# Substitutions in an antibody Fv directed at RicR

The surface covered by this antibody Fv was a mostly helical face of RicR, the copper-sensing transcriptional repressor of Mycobacterium tuberculosis. It comprised a stretch rich in arginine and lysine and a neighboring stretch of mainly small or polar residues.

Target sequence: TAAHGYTQQKDNYAKRLRRVEGQVRGIARMIEEDKYCIDVLTQISAVTSALRSVALNLLDEHLSHCVTRAVAEGGPGADGKLAEASAAIARLVRS

Starting Fv: VH: EVQLVQSGAEVKKPGESLKISCKGSGYTSTDSYIGWVRQMPGKGLEWMGMINLDNGALYYSEKFKVQVTISADKSISTAYLQWSSLKASDTAMYYCARDDEDYGFAFVYWGQGTLVTVSS VL: DIVMTQTPLSLSVTPGQPASISCRSSQSLTDDSSSSYLHWYLQKPGQSPQLLIYEASKRASGVPDRFSGSGSGTDFTLKISRVEAEDVGVYYCMQNWDPPYTFGQGTKVEIK

A model of the two together, with the target as the first chain:
Amino acid sequence: TAAHGYTQQKDNYAKRLRRVEGQVRGIARMIEEDKYCIDVLTQISAVTSALRSVALNLLDEHLSHCVTRAVAEGGPGADGKLAEASAAIARLVRS
Amino acid sequence: EVQLVQSGAEVKKPGESLKISCKGSGYTSTDSYIGWVRQMPGKGLEWMGMINLDNGALYYSEKFKVQVTISADKSISTAYLQWSSLKASDTAMYYCARDDEDYGFAFVYWGQGTLVTVSS
Amino acid sequence: DIVMTQTPLSLSVTPGQPASISCRSSQSLTDDSSSSYLHWYLQKPGQSPQLLIYEASKRASGVPDRFSGSGSGTDFTLKISRVEAEDVGVYYCMQNWDPPYTFGQGTKVEIK
């Protein structure tokens, strides 16, 4: 069984992040080639959306895992898992 | 099982607008892109741009960024390619394709193509 | 833009004989994990392109094992061990390392 909520999907998240990495390299090349600023900003927005999508998928999987384990454990263990999930949500919202 | 169905062939005059569609079905993966590829008569494949149906992230090839608009309606799993004013040089076959993370994000599913003919 | 250069642009092959197509990129398509962002497509006459090989060397679902891919960095090769009549068409390499993504010029494969 997986130790963390995202462990079973690790390869998928890594592949998605590598795609984002390539997109960032493309932006760097646009800057080196003196491309129009608005075009660069458009590409930055696209990368940001891609990163946000990965973050939301990861958070969703983690919340599902944490809630499932909390229900199975009960008592103080459940409270701890819920608090951890809440802290993760707060951190993502502030970023 | 996975299908991309494109709208039918179009015969247009220069200056007219056009919006062609690519409707997807049969897949469950998320965070995938629909790309548009042009093939002029007798020529090779050219990547025009792509859009993520889930979050709207949008990329254009420099060559095409001012010539077409790529958009999507995720509620019906459909991507669009649109011209505000067609030129004769837009005569070509247009393919849509969807990437898949299990294939290294290669474009693995392809629509049947939409032939656009622009002539006086 | 990353330029993808295929050689040859045209190839005429006797059935049952091998064929080899080269694709060279203007910059490396291989990351630190040795994954290559280079893919091969076949467009048969009158059809949409179909994926043959992804990540330089992996066969897509349903692709016969007579098709193989190799290479890394800037040099990639598609090989057909025994060309069959159904392999006729135009073969393209394509990179998804950095947008804008780009295709090679295509290699037309014909049967003698």

All structures and outcomes described here were predicted computationally, and none was measured. Binder residues carry the prefix HC (heavy chain) or LC (light chain), and residues without a prefix belong to RicR. Numbering runs sequentially along each chain. Each round was compared with the parent sequence, meaning the best design up to that point.

## Round 1: HC N55L

Leucine replaced HC Asn55 in CDR-H2. The starting Fv could not be placed reliably on RicR, so the asparagine had no assignable contacts. The variant ranked about level with the parent sequence and was not kept. Its placement was also uncertain, leaving no structural explanation.

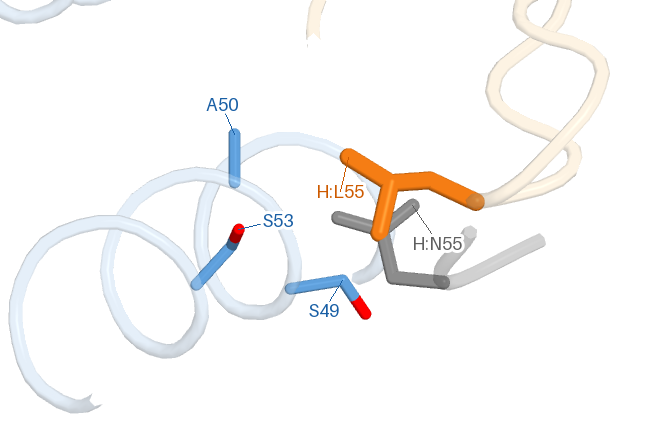
HC N55L, with the old side chain in gray, the new one in orange, and target Ser49, Ala50 and Ser53 in blue. Here and below, any dashes link polar atoms that lie close in one sampled model; the discussion ignores those that don't recur across predictions.

## Round 2: LC W97D

LC Trp97 in CDR-L3, whose contacts were likewise undefined, became aspartate. Computed binding was essentially unchanged, and the parent sequence stayed. LC Asp97 formed a salt bridge and a backbone hydrogen bond with Arg25, but these apparently did not suffice to improve the design.

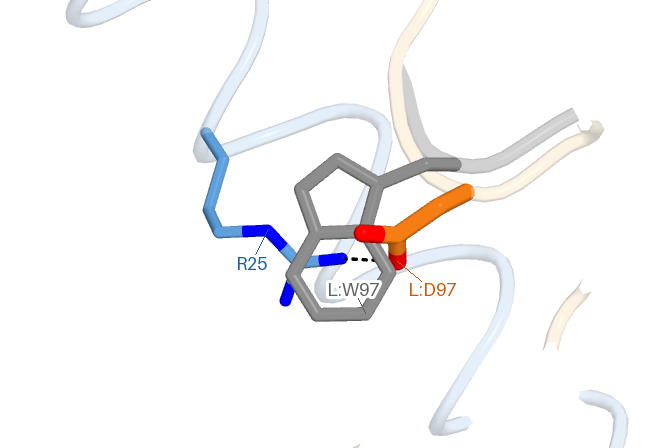
LC W97D beside target Arg25.

## Round 3: HC E101I + HC F105D

In CDR-H3, HC Glu101 became isoleucine and HC Phe105 became aspartate. Neither original residue had a dependable position against the target. The pair ranked higher and became the parent sequence.

HC Ile101 lay against Lys15, while HC Asp105 contacted Arg19 and formed a salt bridge with it. Basic side chains offer both a hydrocarbon stem and a charged tip, so a nonpolar partner at one site and an acid at another plausibly suited this helix. The two contributions were not separated.

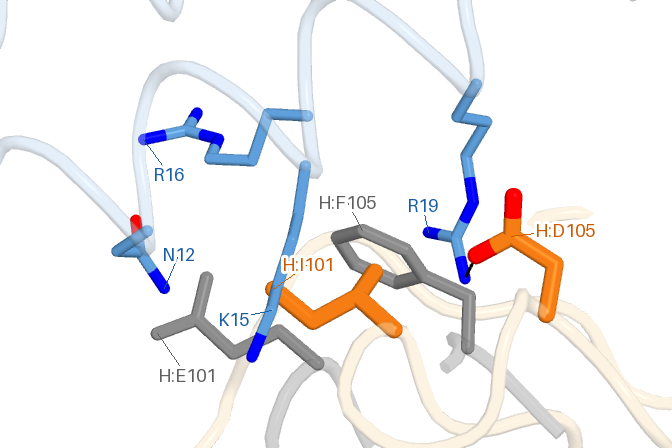
HC E101I + HC F105D with target Asn12, Lys15, Arg16 and Arg19.

## Round 4: HC D102S + LC D98E

Serine replaced HC Asp102, which had a salt bridge to Lys15, and glutamate replaced LC Asp98, which rested on Arg25 and paired with Arg29. The ranking hardly moved, and the combination was set aside.

HC Ser102 only grazed Lys15, whereas LC Glu98 preserved both arginine contacts. Elsewhere, HC Tyr59 gained a hydrogen bond to Gln23 and HC Ile101 reached Arg16, but HC Tyr33 lost its contacts with Arg19 and Gln23, and LC Tyr37 its hydrogen bond to Arg18. These changes may have cancelled out.

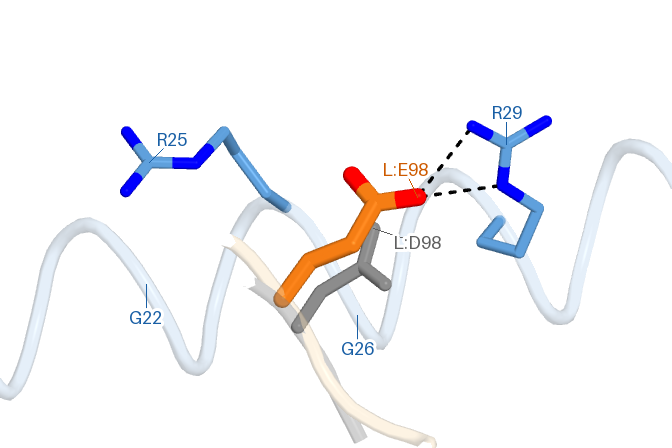
LC D98E with target Gly22, Arg25, Gly26 and Arg29.

## Round 5: LC W97L

LC Trp97, which now lay against Arg25 and made a backbone hydrogen bond to it, was changed to leucine. Computed binding went down, so tryptophan was retained. The variant no longer had a reliable placement. A broad aromatic ring probably supported the arginine better than a small branched side chain could, an advantage that may have gone unseen in round 1, before CDR-H3 was altered.

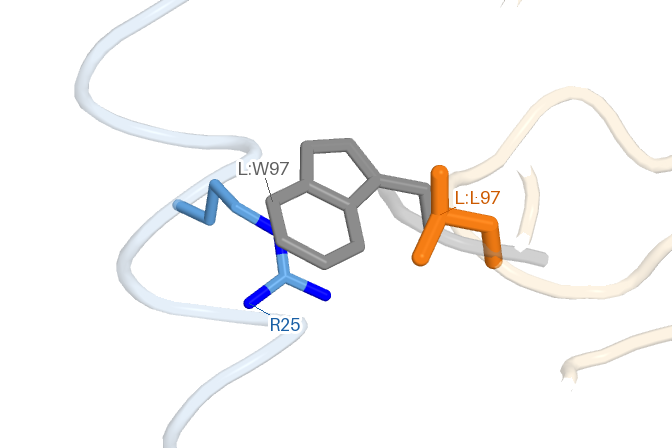
LC W97L next to target Arg25.

## Round 6: LC D98E

LC Asp98, in contact with Arg25 and salt-bridged to Arg29, was changed to glutamate on its own. The result was a slight predicted gain, and it was carried forward.

LC Glu98 kept those interactions and also packed against Arg29, although LC Tyr37 lost its hydrogen bond to Arg18. The extra methylene may have eased the reach to Arg29. By comparison, HC D102S had probably carried a small cost in round 4.

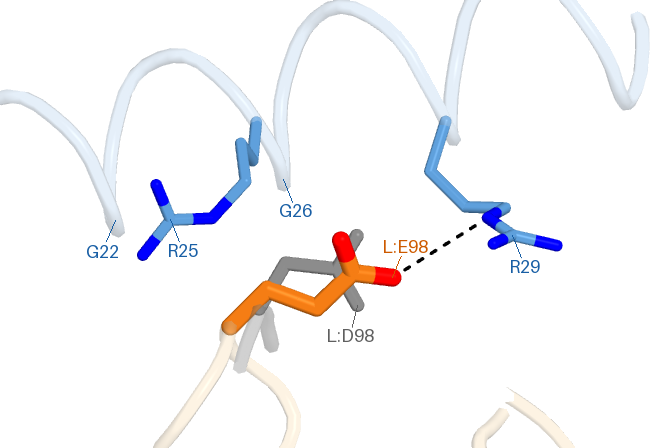
LC D98E among target Gly22, Arg25, Gly26 and Arg29.

## Round 7: HC N55Y + LC S33K

Tyrosine replaced HC Asn55, which touched and hydrogen-bonded to Ser49, and lysine replaced LC Ser33, a CDR-L1 residue in marginal contact with Arg18. This variant ranked far higher and was adopted as the parent sequence.

HC Tyr55 spread across Ser49, Ala50 and Ser53, while LC Lys33 made no persistent target contact. HC Asp31 also settled against Arg16, and HC Tyr59 against Ala46. Small side chains leave room for a ring to lie along a helix, making the tyrosine a plausible source of the gain, although neither substitution was tested alone.

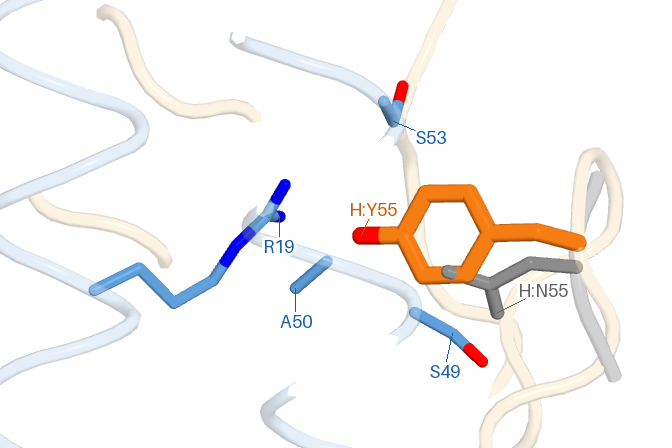
HC N55Y with target Arg19, Ser49, Ala50 and Ser53.

## Round 8: HC Y59T + LC Y37W

HC Tyr59, which hydrogen-bonded to Gln23 and covered Gln23, Gln43 and Ala46, became threonine. LC Tyr37, which touched Arg18 and was again hydrogen-bonded to it, became tryptophan. A slight predicted loss left the parent sequence in place.

HC Thr59 contacted only Gln43, with a hydrogen bond, and LC Trp37 lay against Arg18 without one. New salt bridges from HC Glu62 to Lys35 and from LC Asp31 to Arg18 may have partly offset the lost tyrosine contacts.

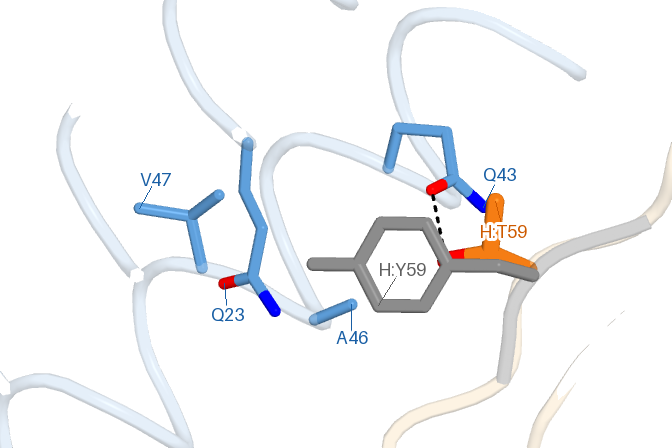
HC Y59T with target Gln23, Gln43, Ala46 and Val47.

## Round 9: HC Y55N + LC W97Y

HC Tyr55, spanning Ser49, Ala50 and Ser53, was returned to asparagine, and LC Trp97, on Arg25, became tyrosine. Computed binding went down sharply, and neither substitution was kept.

HC Asn55 hydrogen-bonded to Ser49 but no longer reached Ala50 or Ser53. LC Tyr97 preserved the Arg25 contacts. The salt bridge from HC Asp31 to Arg19, the backbone bond from HC Leu58 to Gln43 and the contact of HC Ile101 with Arg16 disappeared. Reduced aromatic surface at both sites may have loosened the wider interface.

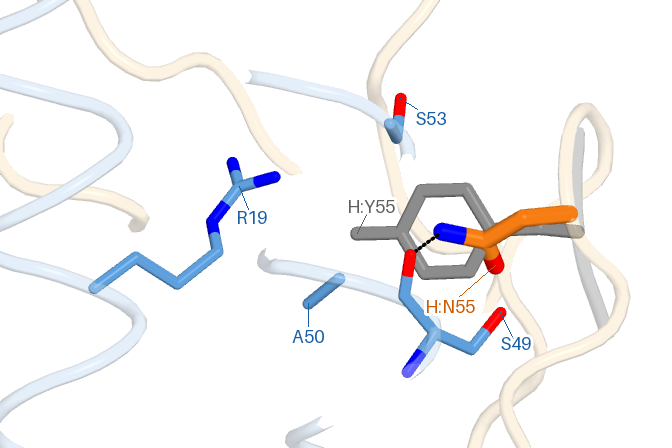
HC Y55N near target Arg19, Ser49, Ala50 and Ser53.

## Round 10: HC M50Y

HC Met50 in CDR-H2, which only brushed Gln23, was changed to tyrosine. The substitution was predicted to be roughly neutral, and methionine stayed. HC Tyr50 hydrogen-bonded to Gln23, while HC Tyr59 lost its contacts with Gln23 and Ala46. One tyrosine seemed to have taken over the other's partner for no net benefit.

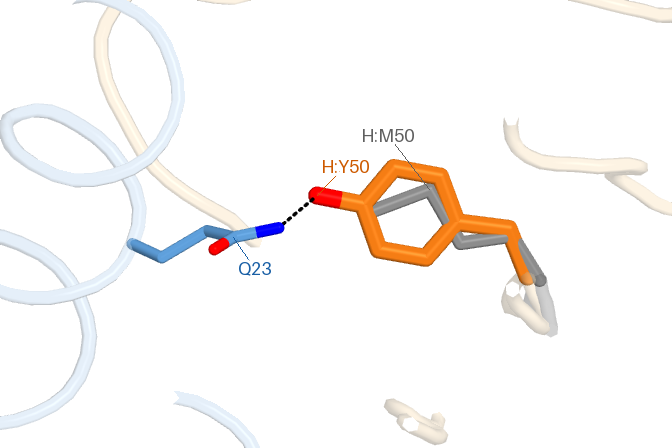
HC M50Y beside target Gln23.

## Round 11: HC D31I + HC Y33E

In CDR-H1, isoleucine replaced HC Asp31, which formed salt bridges with Arg16 and Arg19. Glutamate replaced HC Tyr33, which lay on Arg19 and hydrogen-bonded to Gln23. Together they were expected to hurt binding and were dropped.

HC Ile31 retained packing with Arg16 and a backbone bond to Arg19, but could not pair with their charges. HC Glu33 touched Arg19 without a salt bridge and lost Gln23. Relocating the acid within the loop apparently failed to replace the original polar contacts.

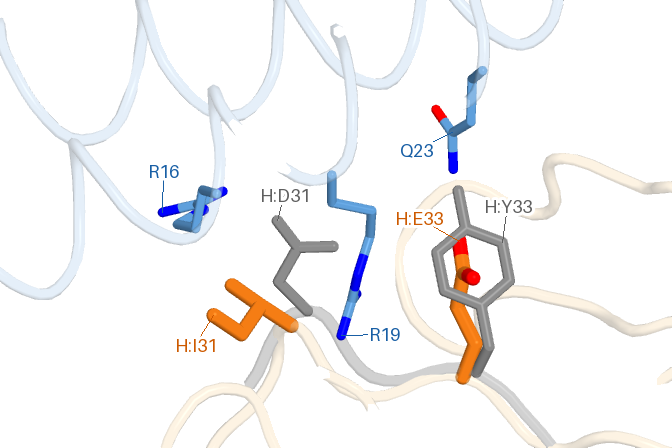
HC D31I + HC Y33E with target Arg16, Arg19 and Gln23.

## Round 12: HC Y55F + HC L58T

HC Tyr55, over Ser49, Ala50 and Ser53, became phenylalanine, and HC Leu58, whose backbone bonded to Gln43, became threonine. The variant ranked lower and was not retained. Both new residues reproduced the old contacts, which therefore did not explain the result. The missing hydroxyl, an effect of threonine on loop shape, or both could have been responsible.

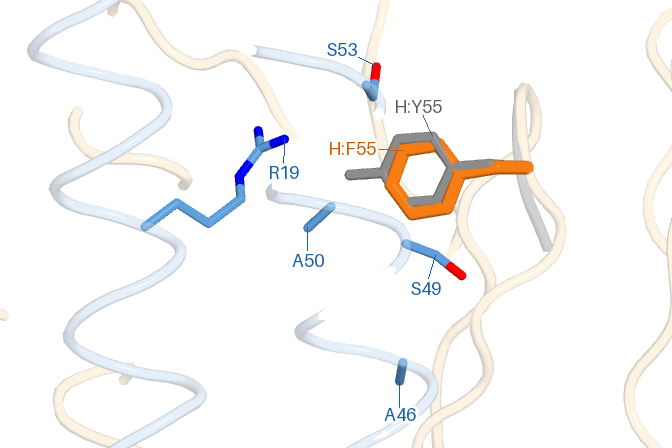
HC Y55F with target Arg19, Ala46, Ser49, Ala50 and Ser53.

## Round 13: HC Y55I + LC W97H

Isoleucine took the place of HC Tyr55 on the serine and alanine patch, and histidine that of LC Trp97 on Arg25. The predicted loss was large, and the parent sequence stood.

HC Ile55 reached Ser49 and Ala50 but not Ser53, and HC Ile101 lost Arg16. LC His97 kept the Arg25 contacts and added a hydrogen bond, while LC Ser35 gained one to Arg18. Extra hydrogen bonds seemingly could not compensate for two smaller side chains.

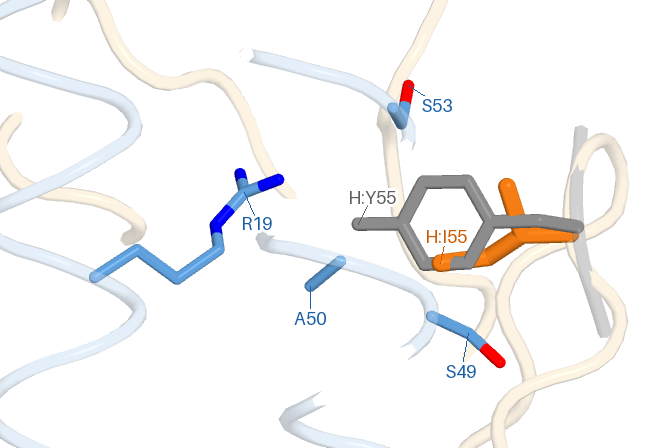
HC Y55I alongside target Arg19, Ser49, Ala50 and Ser53.

## Round 14: HC Y55N + HC A57G

HC Tyr55, covering Ser49, Ala50 and Ser53, was changed to asparagine, and HC Ala57, touching Ala46, to glycine. Computed binding fell, so the pair was discarded.

HC Asn55 contacted only Ser49, HC Gly57 scarcely reached Ala46, and HC Asp31 lost its salt bridge to Arg19. Thinner coverage of this helix was the likely cause. The steeper fall in round 9 suggested that LC W97Y had carried a cost of its own.

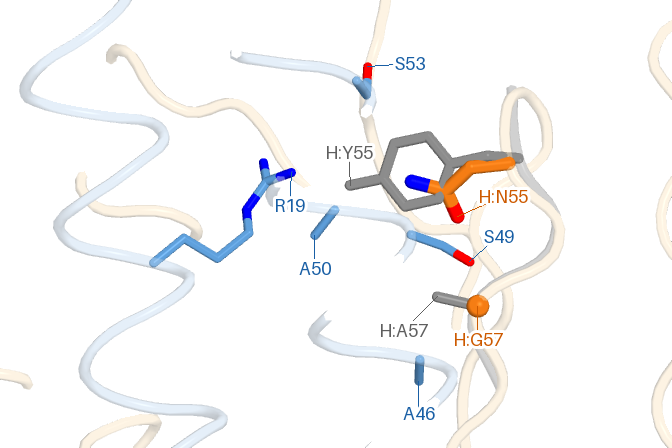
HC Y55N + HC A57G with target Arg19, Ala46, Ser49, Ala50 and Ser53.

## Round 15: LC W97Q + LC E98Y

Glutamine replaced LC Trp97 and tyrosine replaced LC Glu98. Both original residues lay against Arg25, and the glutamate also paired with Arg29. The variant ranked below the parent sequence and was not adopted.

LC Gln97 made only glancing contact with Gly22 and Arg25. LC Tyr98 rested on Gly26 and Arg29, with a hydrogen bond in place of the salt bridge. Arg18 gained a salt bridge with LC Asp31 but also came close to the like-charged LC Lys33, and hydrogen bonds from HC Tyr33 to Gln23 and HC Leu58 to Gln43 were lost. Removing both the indole and the acid may have shifted the Fv on the target.

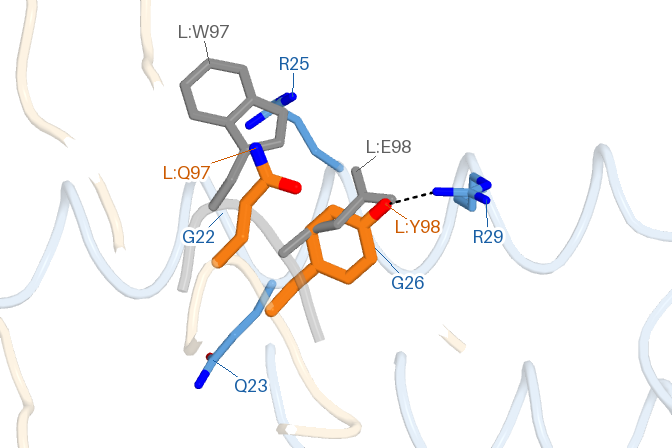
LC W97Q + LC E98Y with target Gly22, Gln23, Arg25, Gly26 and Arg29.

## HC N55Y + HC E101I + HC F105D + LC S33K + LC D98E

The best design overall was that of round 7, which included the substitutions from rounds 3 and 6. It ranked far higher than the starting Fv, and its interface was predicted with moderate confidence.

Final Fv: VH: EVQLVQSGAEVKKPGESLKISCKGSGYTSTDSYIGWVRQMPGKGLEWMGMINLDYGALYYSEKFKVQVTISADKSISTAYLQWSSLKASDTAMYYCARDDIDYGDAFVYWGQGTLVTVSS VL: DIVMTQTPLSLSVTPGQPASISCRSSQSLTDDKSSSYLHWYLQKPGQSPQLLIYEASKRASGVPDRFSGSGSGTDFTLKISRVEAEDVGVYYCMQNWEPPYTFGQGTKVEIK

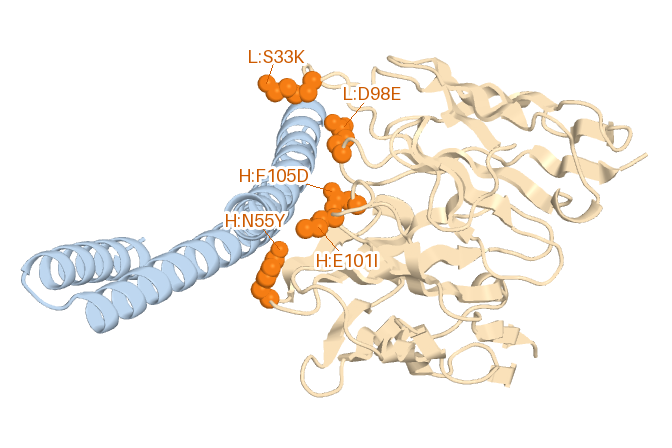
The final complex, with RicR in pale blue, the Fv in pale orange and the side chains that differ from the start as orange spheres.

Along the basic helix, the predictions favored well-placed acids: HC Asp31, HC Asp99 and HC Asp105 around Arg19, HC Asp102 at Lys15, LC Glu55 at Arg18 and LC Glu98 at Arg29. Between these they favored nonpolar or aromatic surface, with HC Ile101 against Asn12, Lys15 and Arg16, and LC Trp97 against Arg25. HC Tyr33, HC Tyr59 and LC Tyr37 combined packing with hydrogen bonds to Gln23 or Arg18.

On the neighboring helix, the preferred design laid HC Tyr55 across Ser49, Ala50 and Ser53, supported by HC Ala57 on Ala46, the HC Leu58 backbone at Gln43 and a framework salt bridge from HC Lys65 to Asp39.

The predictions disfavored replacing HC Tyr55 or LC Trp97 in the established interface, or giving up the acids at HC 31 and LC 98, although only the tryptophan's role was isolated by a single substitution. They also gave no advantage to added hydrogen bonds that came at the expense of existing packing.